Designing a minibinder against the urease accessory protein UreE

The starting design was a helical minibinder of 76 residues, resting with its second and third helices against the urease accessory protein UreE from Ideonella. All structures and binding outcomes described here were computed rather than measured.

Target sequence: MLHLSKRIPQGQGLAAALLRRAPSLALDWATRQKSRFDARLSSDEHVGVFLPRGHVLRGGDVLVAEDGRLVRVVAADEAVCVVTAPASLGPAEAAHALMRGAYHLGNRHVMLSLQSGRLVMEPDAVLGEMLQGLGLVVTEAREPFEPEGGAYGEHRSGHEHGHGHGHHHHHGGGHTHHHA

Starting binder sequence: GEVDFDNMSEEEIDEFFNKEFDEIKKHMGESDMEEFYELKGEYYSVRELEDPELKRILYKGVNRRLQEFLKKLKAQ

Modelled complex:
């Protein structure tokens, strides 16, 4: 079984010639969050993926085997909900409606793909009803799902545990300045 | 054969690939020219990488494809 233990984000630094014949590995979002898993390449070869914890695979990433073979990661089509504004709204009102939807979903810690004119999320009937109540259109679809990474990047978002960091630098005063 | 690129200098690696490309030329015909230059392009792409560990790993991949091509040519 071939072992893939090195990731090159977005194949950065690799010439297109090196990737031309590379097989692909189509993975859904749930799997792309795992550090260890088995999968099958587009060539039907069985492979094992062994990555450091805290790394997330994105479509376009390249995995490197110990024998020098390259594998292209592809975000597989999967069930999603697509959130859009009603067609009756003008552009400014549509953008505002989507911003309100994203705000409320963000408050609920929902992983979102933020795109021009649309939001994409994992299927959720309860959240769908909430969004419809805000006047948004919710449609089921199948497509790749690539939710937004953390503000400091994917390596950092899961790294900072609550080790009390920052608390000993805060002083009283009753007001806390929040930076995002 | 398995080549130990990790214990070779860049000059030794260049010398190895130059010899292998010359060997291919001895067996190739006009119909093989596109694949030959494609393979050379892959080699040069790896050679230009800055990360020495990654270069050594990817040289193994290029050599694998090279040897498969040479084996095909010799079986004709």
């Amino acid at each position: 079984m071939l072992h893939l233990s090195k990731r090159i984000p977005q194949g950065q630094g690799l010439a297109a010639a090196l990737l031309r014949r590379a097989p692909s590995l189509a993975l859904d979002w749930a799997t792309r969050q795992k550090s260890r898993f088995d999968a099958r390449l587009s060539s039907d070869e069985h492979v094992g993926v062994f990555l450091p914890r805290g790394h997330v695979l994105r479509g376009g990433d390249v995995l490197v085997a110990e024998d020098g073979r390259l594998v292209r990661v592809v975000a597989a089509d999967e069930a999603v909900c697509v959130v859009t504004a009603p067609a009756s709204l003008g552009p400014a009102e549509a953008a505002h409606a989507l911003m309100r939807g994203a705000y409320h979903l963000g408050n609920r810690h929902v992983m979102l793909s933020l795109q021009s004119g649309r939001l994409v999320m994992e299927p959720d009937a309860v959240l769908g009803e909430m969004l419809q109540g805000l006047g948004l259109v919710v449609t089921e679809a199948r497509e790749p799902f690539e939710p937004e990474g953390g503000a400091y990047g994917e390596h950092r978002s899961g790294h900072e545990h609550g080790h009390g960091h920052g608390h000993h630098h805060h002083h009283g005063g009753g007001h806390t300045h929040h930076h995002a | 054969g398995e080549v130990d690129f990790d214990n070779m200098s860049e000059e030794e690696i260049d010398e190895f690939f130059n010899k292998e490309f010359d060997e291919i030329k001895k067996h190739m015909g006009e119909s093989d020219m596109e694949e030959f230059y494609e393979l050379k392009g892959e080699y040069y792409s790896v050679r230009e990488l800055e990360d020495p560990e990654l270069k050594r790993i990817l040289y193994k991949g290029v050599n694998r494809r090279l040897q498969e091509f040479l084996k095909k040519l010799k079986a004709q």

On the binder's second helix, Glu42, Ser45 and Val46 lay against a target helix at Ala17 and Leu18, while Glu38 formed a salt bridge with the target's Arg20. On the third, Leu54 and Leu58 covered the target's strands at Lys6, Ile8, Val64, Gly68 and Leu70, and Arg64 paired with the target's Asp67. Below, changed residues belong to the binder, and the residues they touch belong to UreE.

The first round tried Ile57Trp on the third helix, where isoleucine only grazed the stretch from Val64 to Gly68. All told, the variant was predicted to bind more strongly. Tryptophan packed against Lys6, Val64, Ala65 and Glu66, and its backbone hydrogen-bonded to that of Gly68. The broad ring probably covered surface that isoleucine could hardly reach. This design became the running best.

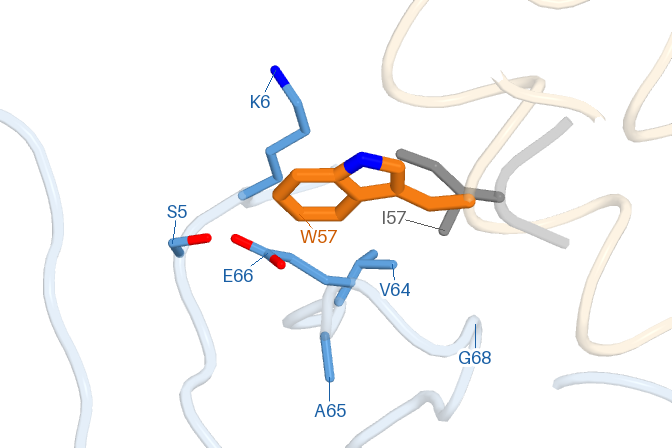
Ile57Trp beside target Lys6, Val64, Ala65 and Glu66, with the old side chain gray, the new one orange and target residues blue. Throughout, dashed lines are the polar contacts of just the one model drawn; some don't hold up in repeat predictions, and the text doesn't count them.

Round two made Glu42Asn, replacing a glutamate that now touched Ala17 and Leu18 and formed a salt bridge with Arg21. The variant was expected to lose much affinity and was set aside. Asparagine kept the packing but not the bridge, and the binder's Ser45 lost its hydrogen bond to the target's Ala15. Both losses may have loosened the second helix.

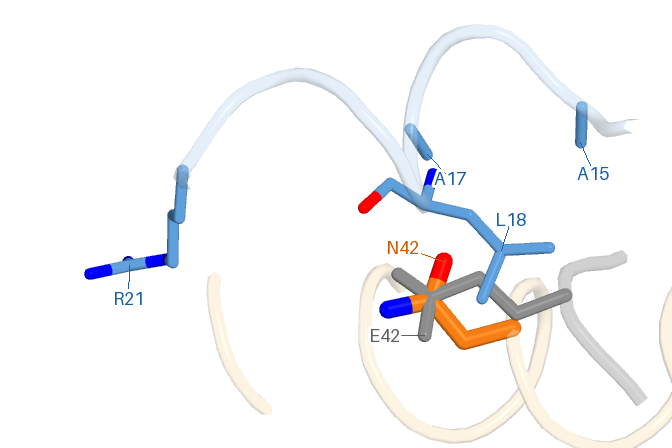
Glu42Asn near target Ala17, Leu18 and Arg21.

Round three combined Glu42Met with Trp57Ala, replacing both the Arg21 partner and the ring over Val64. Predicted binding was far lower, and no reliable placement on the target emerged. Either change could have been responsible, since each removed a contact from a different helix.

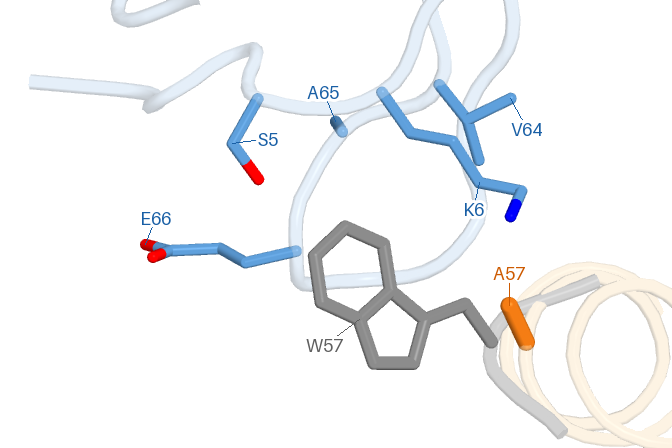
Trp57Ala near target Lys6, Val64 and Glu66.

Round four joined Trp57Ala to Asp14Phe and Arg64Lys. Asp14, on the first helix, had no lasting target contact, while Arg64 hydrogen-bonded to the backbone of Asp67. In the model, the combination seemed to hurt binding badly, leaving the binder's position uncertain. The missing ring was a plausible cause, though it was not tested alone.

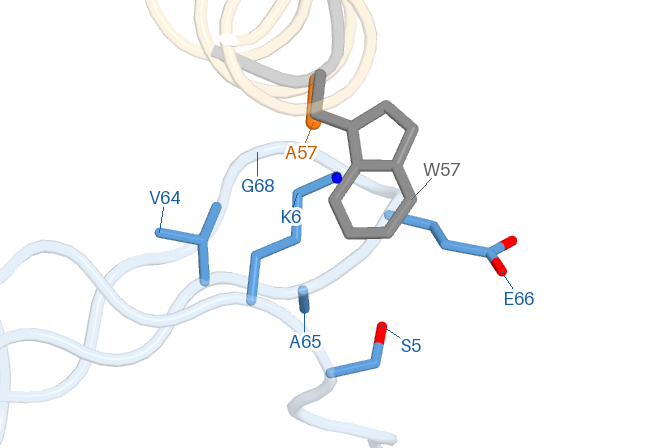
Trp57Ala near target Lys6, Val64 and Glu66, with the variant overlaid on the earlier pose.

Round five tried Glu42Lys, at the Arg21 bridge, with Leu49Lys, at a loop residue that brushed Gln12 and Leu14. The variant was predicted to bind much more weakly and had no convincing docked structure. Lysine at position 42 would face a like charge in Arg21, which may have contributed.

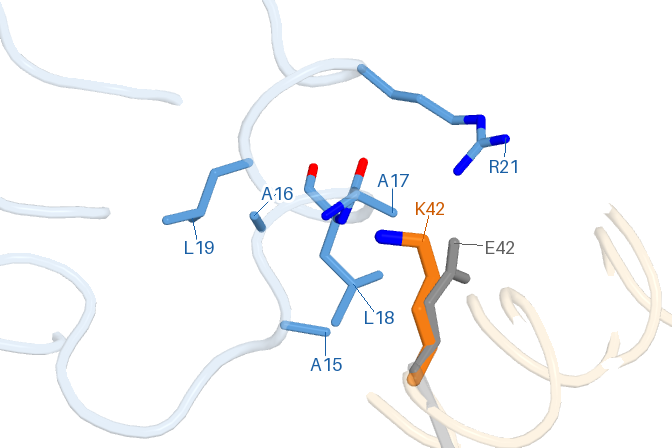
Glu42Lys near target Ala17, Leu18 and Arg21, with the variant overlaid on the earlier pose.

Round six made Trp57Asp, exchanging the ring on Lys6 and Val64 to Glu66 for a short acid. The variant was expected to lose affinity. Aspartate kept the Gly68 hydrogen bond and the Glu66 contact and paired with Lys6, but the binder's Asp51 and Glu53 lost their own bridges to that lysine. The new charge pair apparently could not repay these losses and the reduced packing.

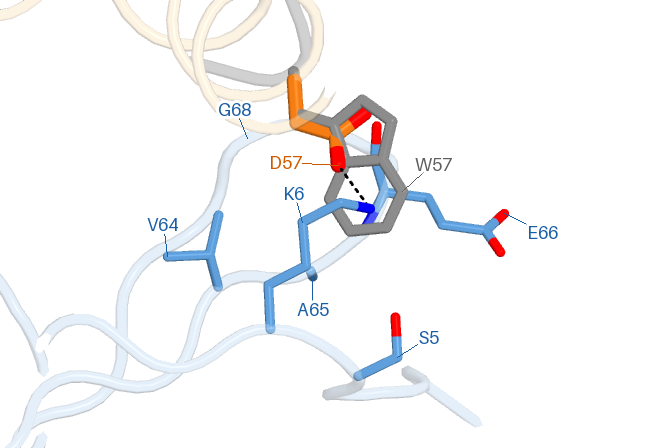
Trp57Asp near target Lys6, Val64, Glu66 and Gly68.

Round seven paired Trp57Ala with Gly61Phe, one helical turn along, where glycine barely reached Asp67 and Gly68. Computed binding fell sharply, with no dependable pose. The added ring did not rescue the variant and may have crowded the target's backbone.

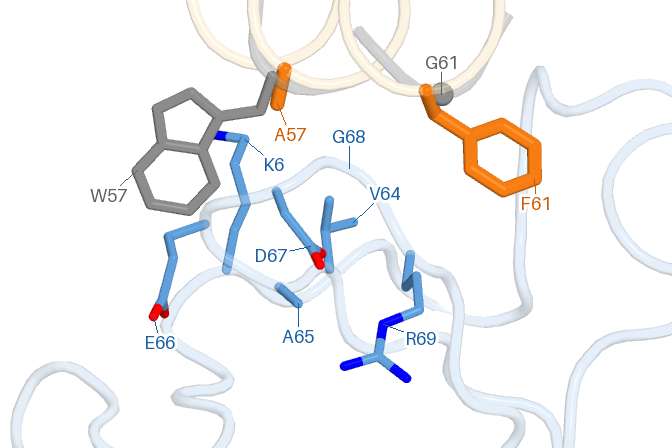
Trp57Ala and Gly61Phe near target Val64, Glu66, Asp67 and Gly68.

Round eight tried Ser45Met and Arg65Asp. The serine nestled against Leu14 and Ala15, hydrogen-bonding to the latter's backbone, and the arginine lay against the like-charged Arg21. The pair seemed to damage predicted binding severely. Methionine touched Gly13, Leu14 and Leu18 but lacked the hydrogen bond, and aspartate paired with Arg21 while the binder's Glu42 lost that bridge. One salt bridge had apparently just replaced another, at the cost of a hydrogen bond.

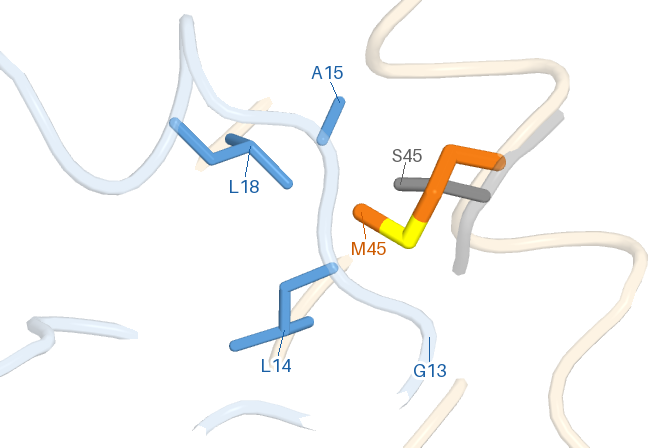
Ser45Met near target Gly13, Leu14, Ala15 and Leu18.

Round nine made Leu54Asn and Lys60Ile. The leucine sat on Lys6, Ile8 and Val64, while the lysine touched Asp67 and hydrogen-bonded to the backbone of Glu66. The variant was modelled as a far weaker binder, without a settled position. Both swaps looked mismatched, putting a polar group on an oily patch and an oily group beside an acidic loop.

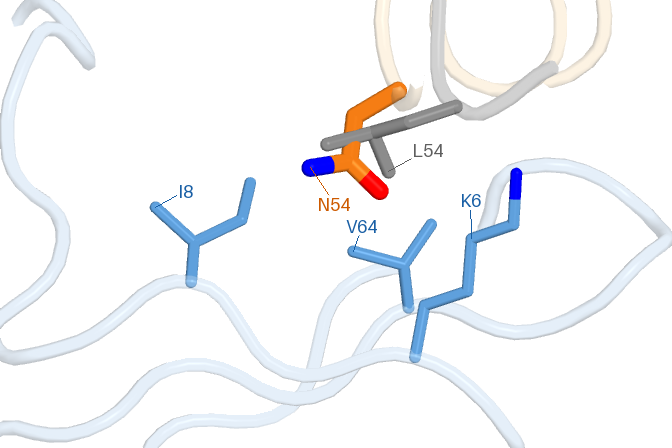
Leu54Asn near target Lys6, Ile8 and Val64.

Round ten combined Glu42Leu and Ser45Pro, at the residues bonded to Arg21 and Ala15. A large loss of affinity was predicted. Leucine still packed on Ala17 and Leu18, but proline only skimmed Gly13. Both polar links were gone, and proline may also have distorted the helix.

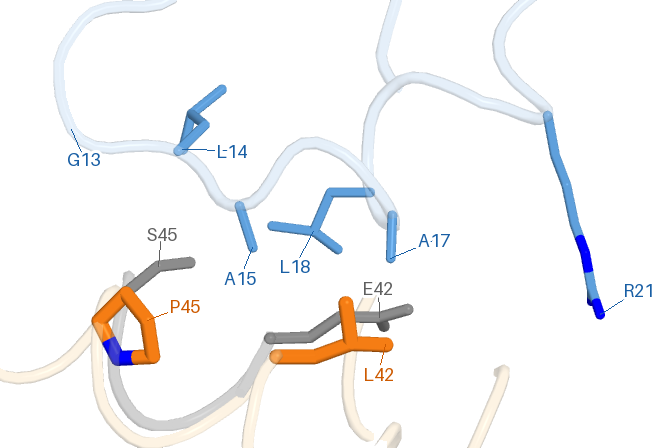
Glu42Leu and Ser45Pro near target Gly13, Ala15, Leu18 and Arg21.

Round eleven tried Glu38Arg and Glu53Ile. Glu38 touched Ala17 and bridged to Arg20 and Arg21, and Glu53 paired with Lys6. Expected binding was much lower, and the complex could not be modelled with confidence. Stripping acids from beside these basic residues, and adding a positive charge, probably spoiled the electrostatic match.

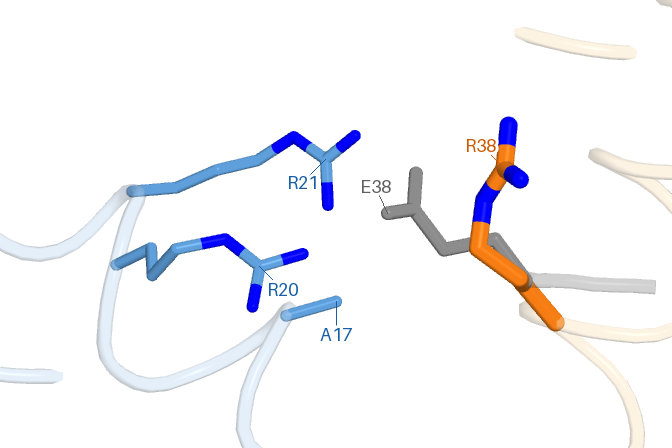
Glu38Arg near target Arg20 and Arg21, with the variant overlaid on the earlier pose.

Round twelve made Glu38Asp, shortening the acid at Arg20 and Arg21, and Arg64Tyr, replacing the hydrogen-bond donor to Asp67. Together they appeared very harmful to computed binding. Aspartate kept its bridges and tyrosine leaned on Arg69, but the Asp67 bond vanished, as did the links from the binder's Glu42 to Arg21 and Ser45 to Ala15. The second helix may have shifted, through either change.

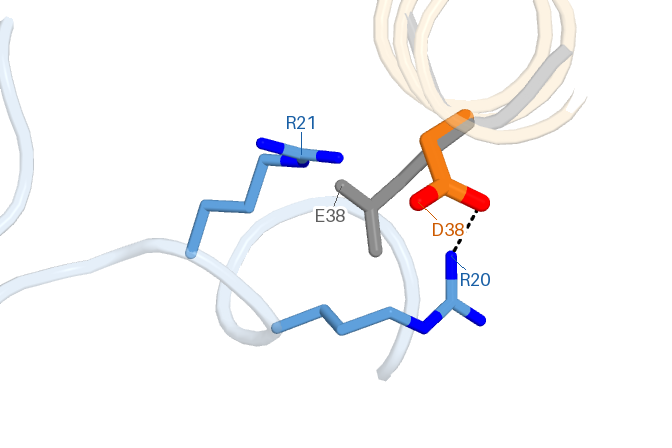
Glu38Asp near target Arg20 and Arg21, with the old binder overlaid on the new pose.

Round thirteen brought Glu53Val, Leu54Arg and Leu58Lys. The glutamate paired with Lys6, and the leucines between them covered Ile8, Val64 and Leu70. The variant was predicted to bind far more weakly, with no trustworthy pose. Burying positive charges on hydrophobic strands near Lys6 was likely costly.

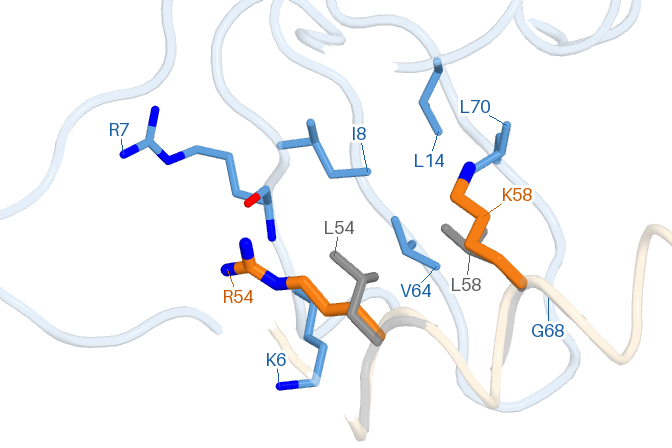
Leu54Arg and Leu58Lys near target Lys6, Ile8, Val64 and Leu70, with the variant overlaid on the earlier pose.

Round fourteen tested Glu42Met alone, again at the Arg21 bridge. The variant was expected to give up affinity, and the Ile57Trp design remained the running best. Methionine packed on Ala17 and Leu18 without the bridge, and a new one from the binder's Glu68 to Arg21 apparently did not compensate. The decline was milder than in round three, implicating Trp57Ala in that larger loss.

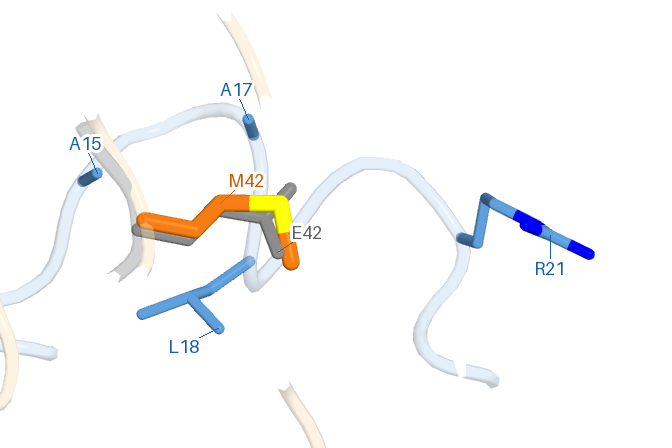
Glu42Met near target Ala17, Leu18 and Arg21.

Round fifteen paired Glu42Asn, at the Arg21 partner, with Leu49Phe, at the loop residue skimming Gln12 and Leu14. Predicted binding was higher, and both changes entered the running best. Asparagine touched only Leu18, but phenylalanine packed on Ile8, Gly13 and Leu14, and the binder's Leu58 traded Leu70 for Ile8 and Leu14. Because Glu42Asn alone had fared poorly, the credit went to Leu49Phe, which probably completed a hydrophobic cluster.

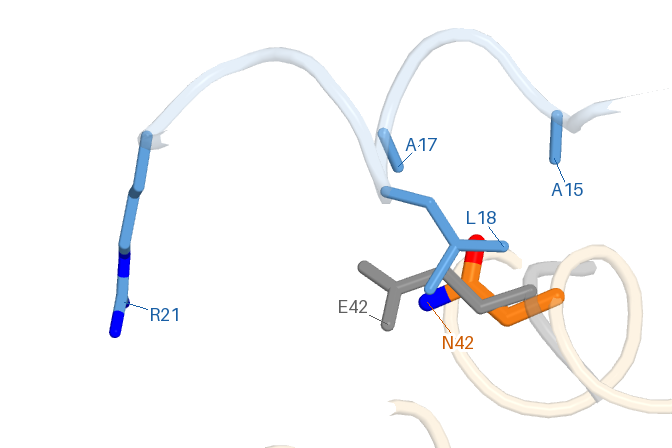
Glu42Asn near target Ala17, Leu18 and Arg21.

Round sixteen made Asn42Met, Glu48Val and Arg65Phe. Asn42 touched Leu18, Glu48 had no stable contact, and Arg65 hydrogen-bonded to the backbone of Ala17 close to the like charges of Arg20 and Arg21. The set seemed to help modelled binding, and all three were carried forward. Methionine packed on Ala17, Leu18 and Arg21, phenylalanine on Leu18 and Arg21, and valine stayed clear of the target. The binder's Glu38 also regained a bridge to Arg21. Better packing and less repulsion were likely reasons, but no single change could be credited.

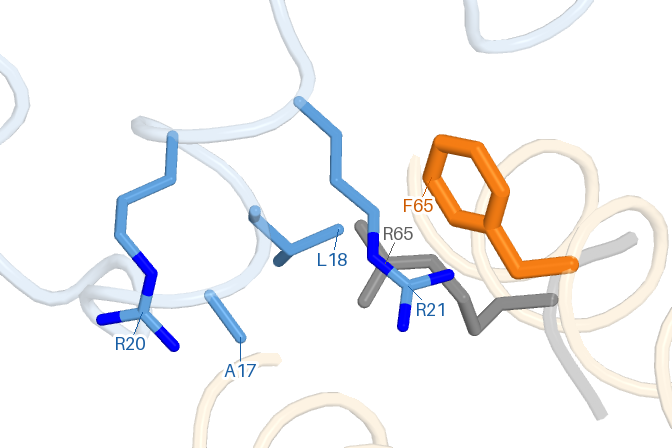
Arg65Phe near target Leu18, Arg20 and Arg21.

Round seventeen tried Leu58Glu, where leucine lay on Ile8, Leu14 and Val64. The variant was predicted to bind much more weakly, had no reliable placement, and was discarded. A carboxylate there would probably have to shed water with no charged partner in return.

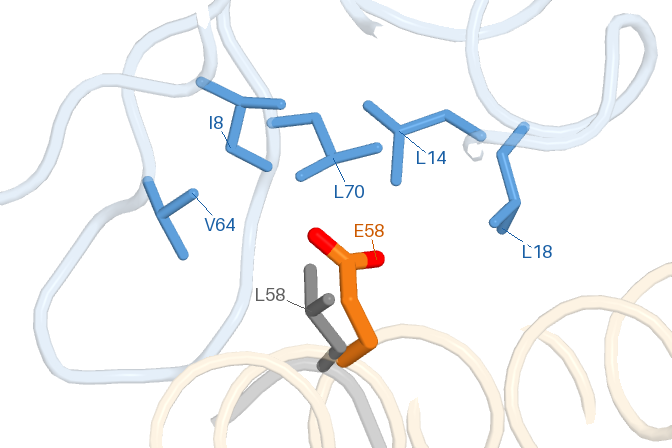
Leu58Glu near target Ile8, Leu14 and Val64.

The best design overall came from round sixteen and differed from the start by Glu42Met, Glu48Val, Leu49Phe, Ile57Trp and Arg65Phe. It was predicted to bind far better than the starting design, with a confidently modelled interface.

Final binder sequence: GEVDFDNMSEEEIDEFFNKEFDEIKKHMGESDMEEFYELKGMYYSVRVFEDPELKRWLYKGVNRFLQEFLKKLKAQ

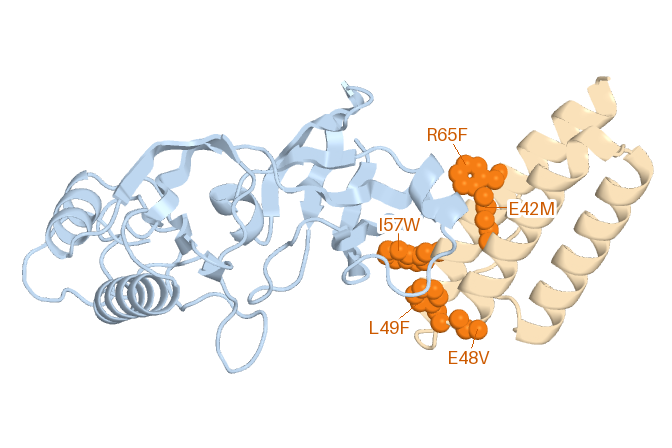
The final complex, with the target pale blue, the binder pale orange and side chains that differ from the start as orange spheres.

The predictions favored a hydrophobic center on the binder: Phe49, Leu54 and Leu58 over the target's Ile8, Leu14 and Val64, and a large aromatic at position 57 spanning the target's Lys6 and Val64 to Glu66. Against the target's Leu18 and Arg21 they favored Met42 with Phe65, although methionine was worse than glutamate when tried alone in the earlier design.

Around that center, the favored designs kept acids at binder position 38, facing Arg20 and Arg21, and at 51 and 53, facing Lys6. They also kept Ser45, Lys60 and Arg64 as hydrogen-bond donors to the target's backbone at Ala15, Glu66 and Asp67. With the caution that many changes were tested only in groups, the predictions argued against polar or charged side chains at 54 and 58, small ones at 57, positive charges facing the target's arginines, and giving up a polar link without gaining packing in return.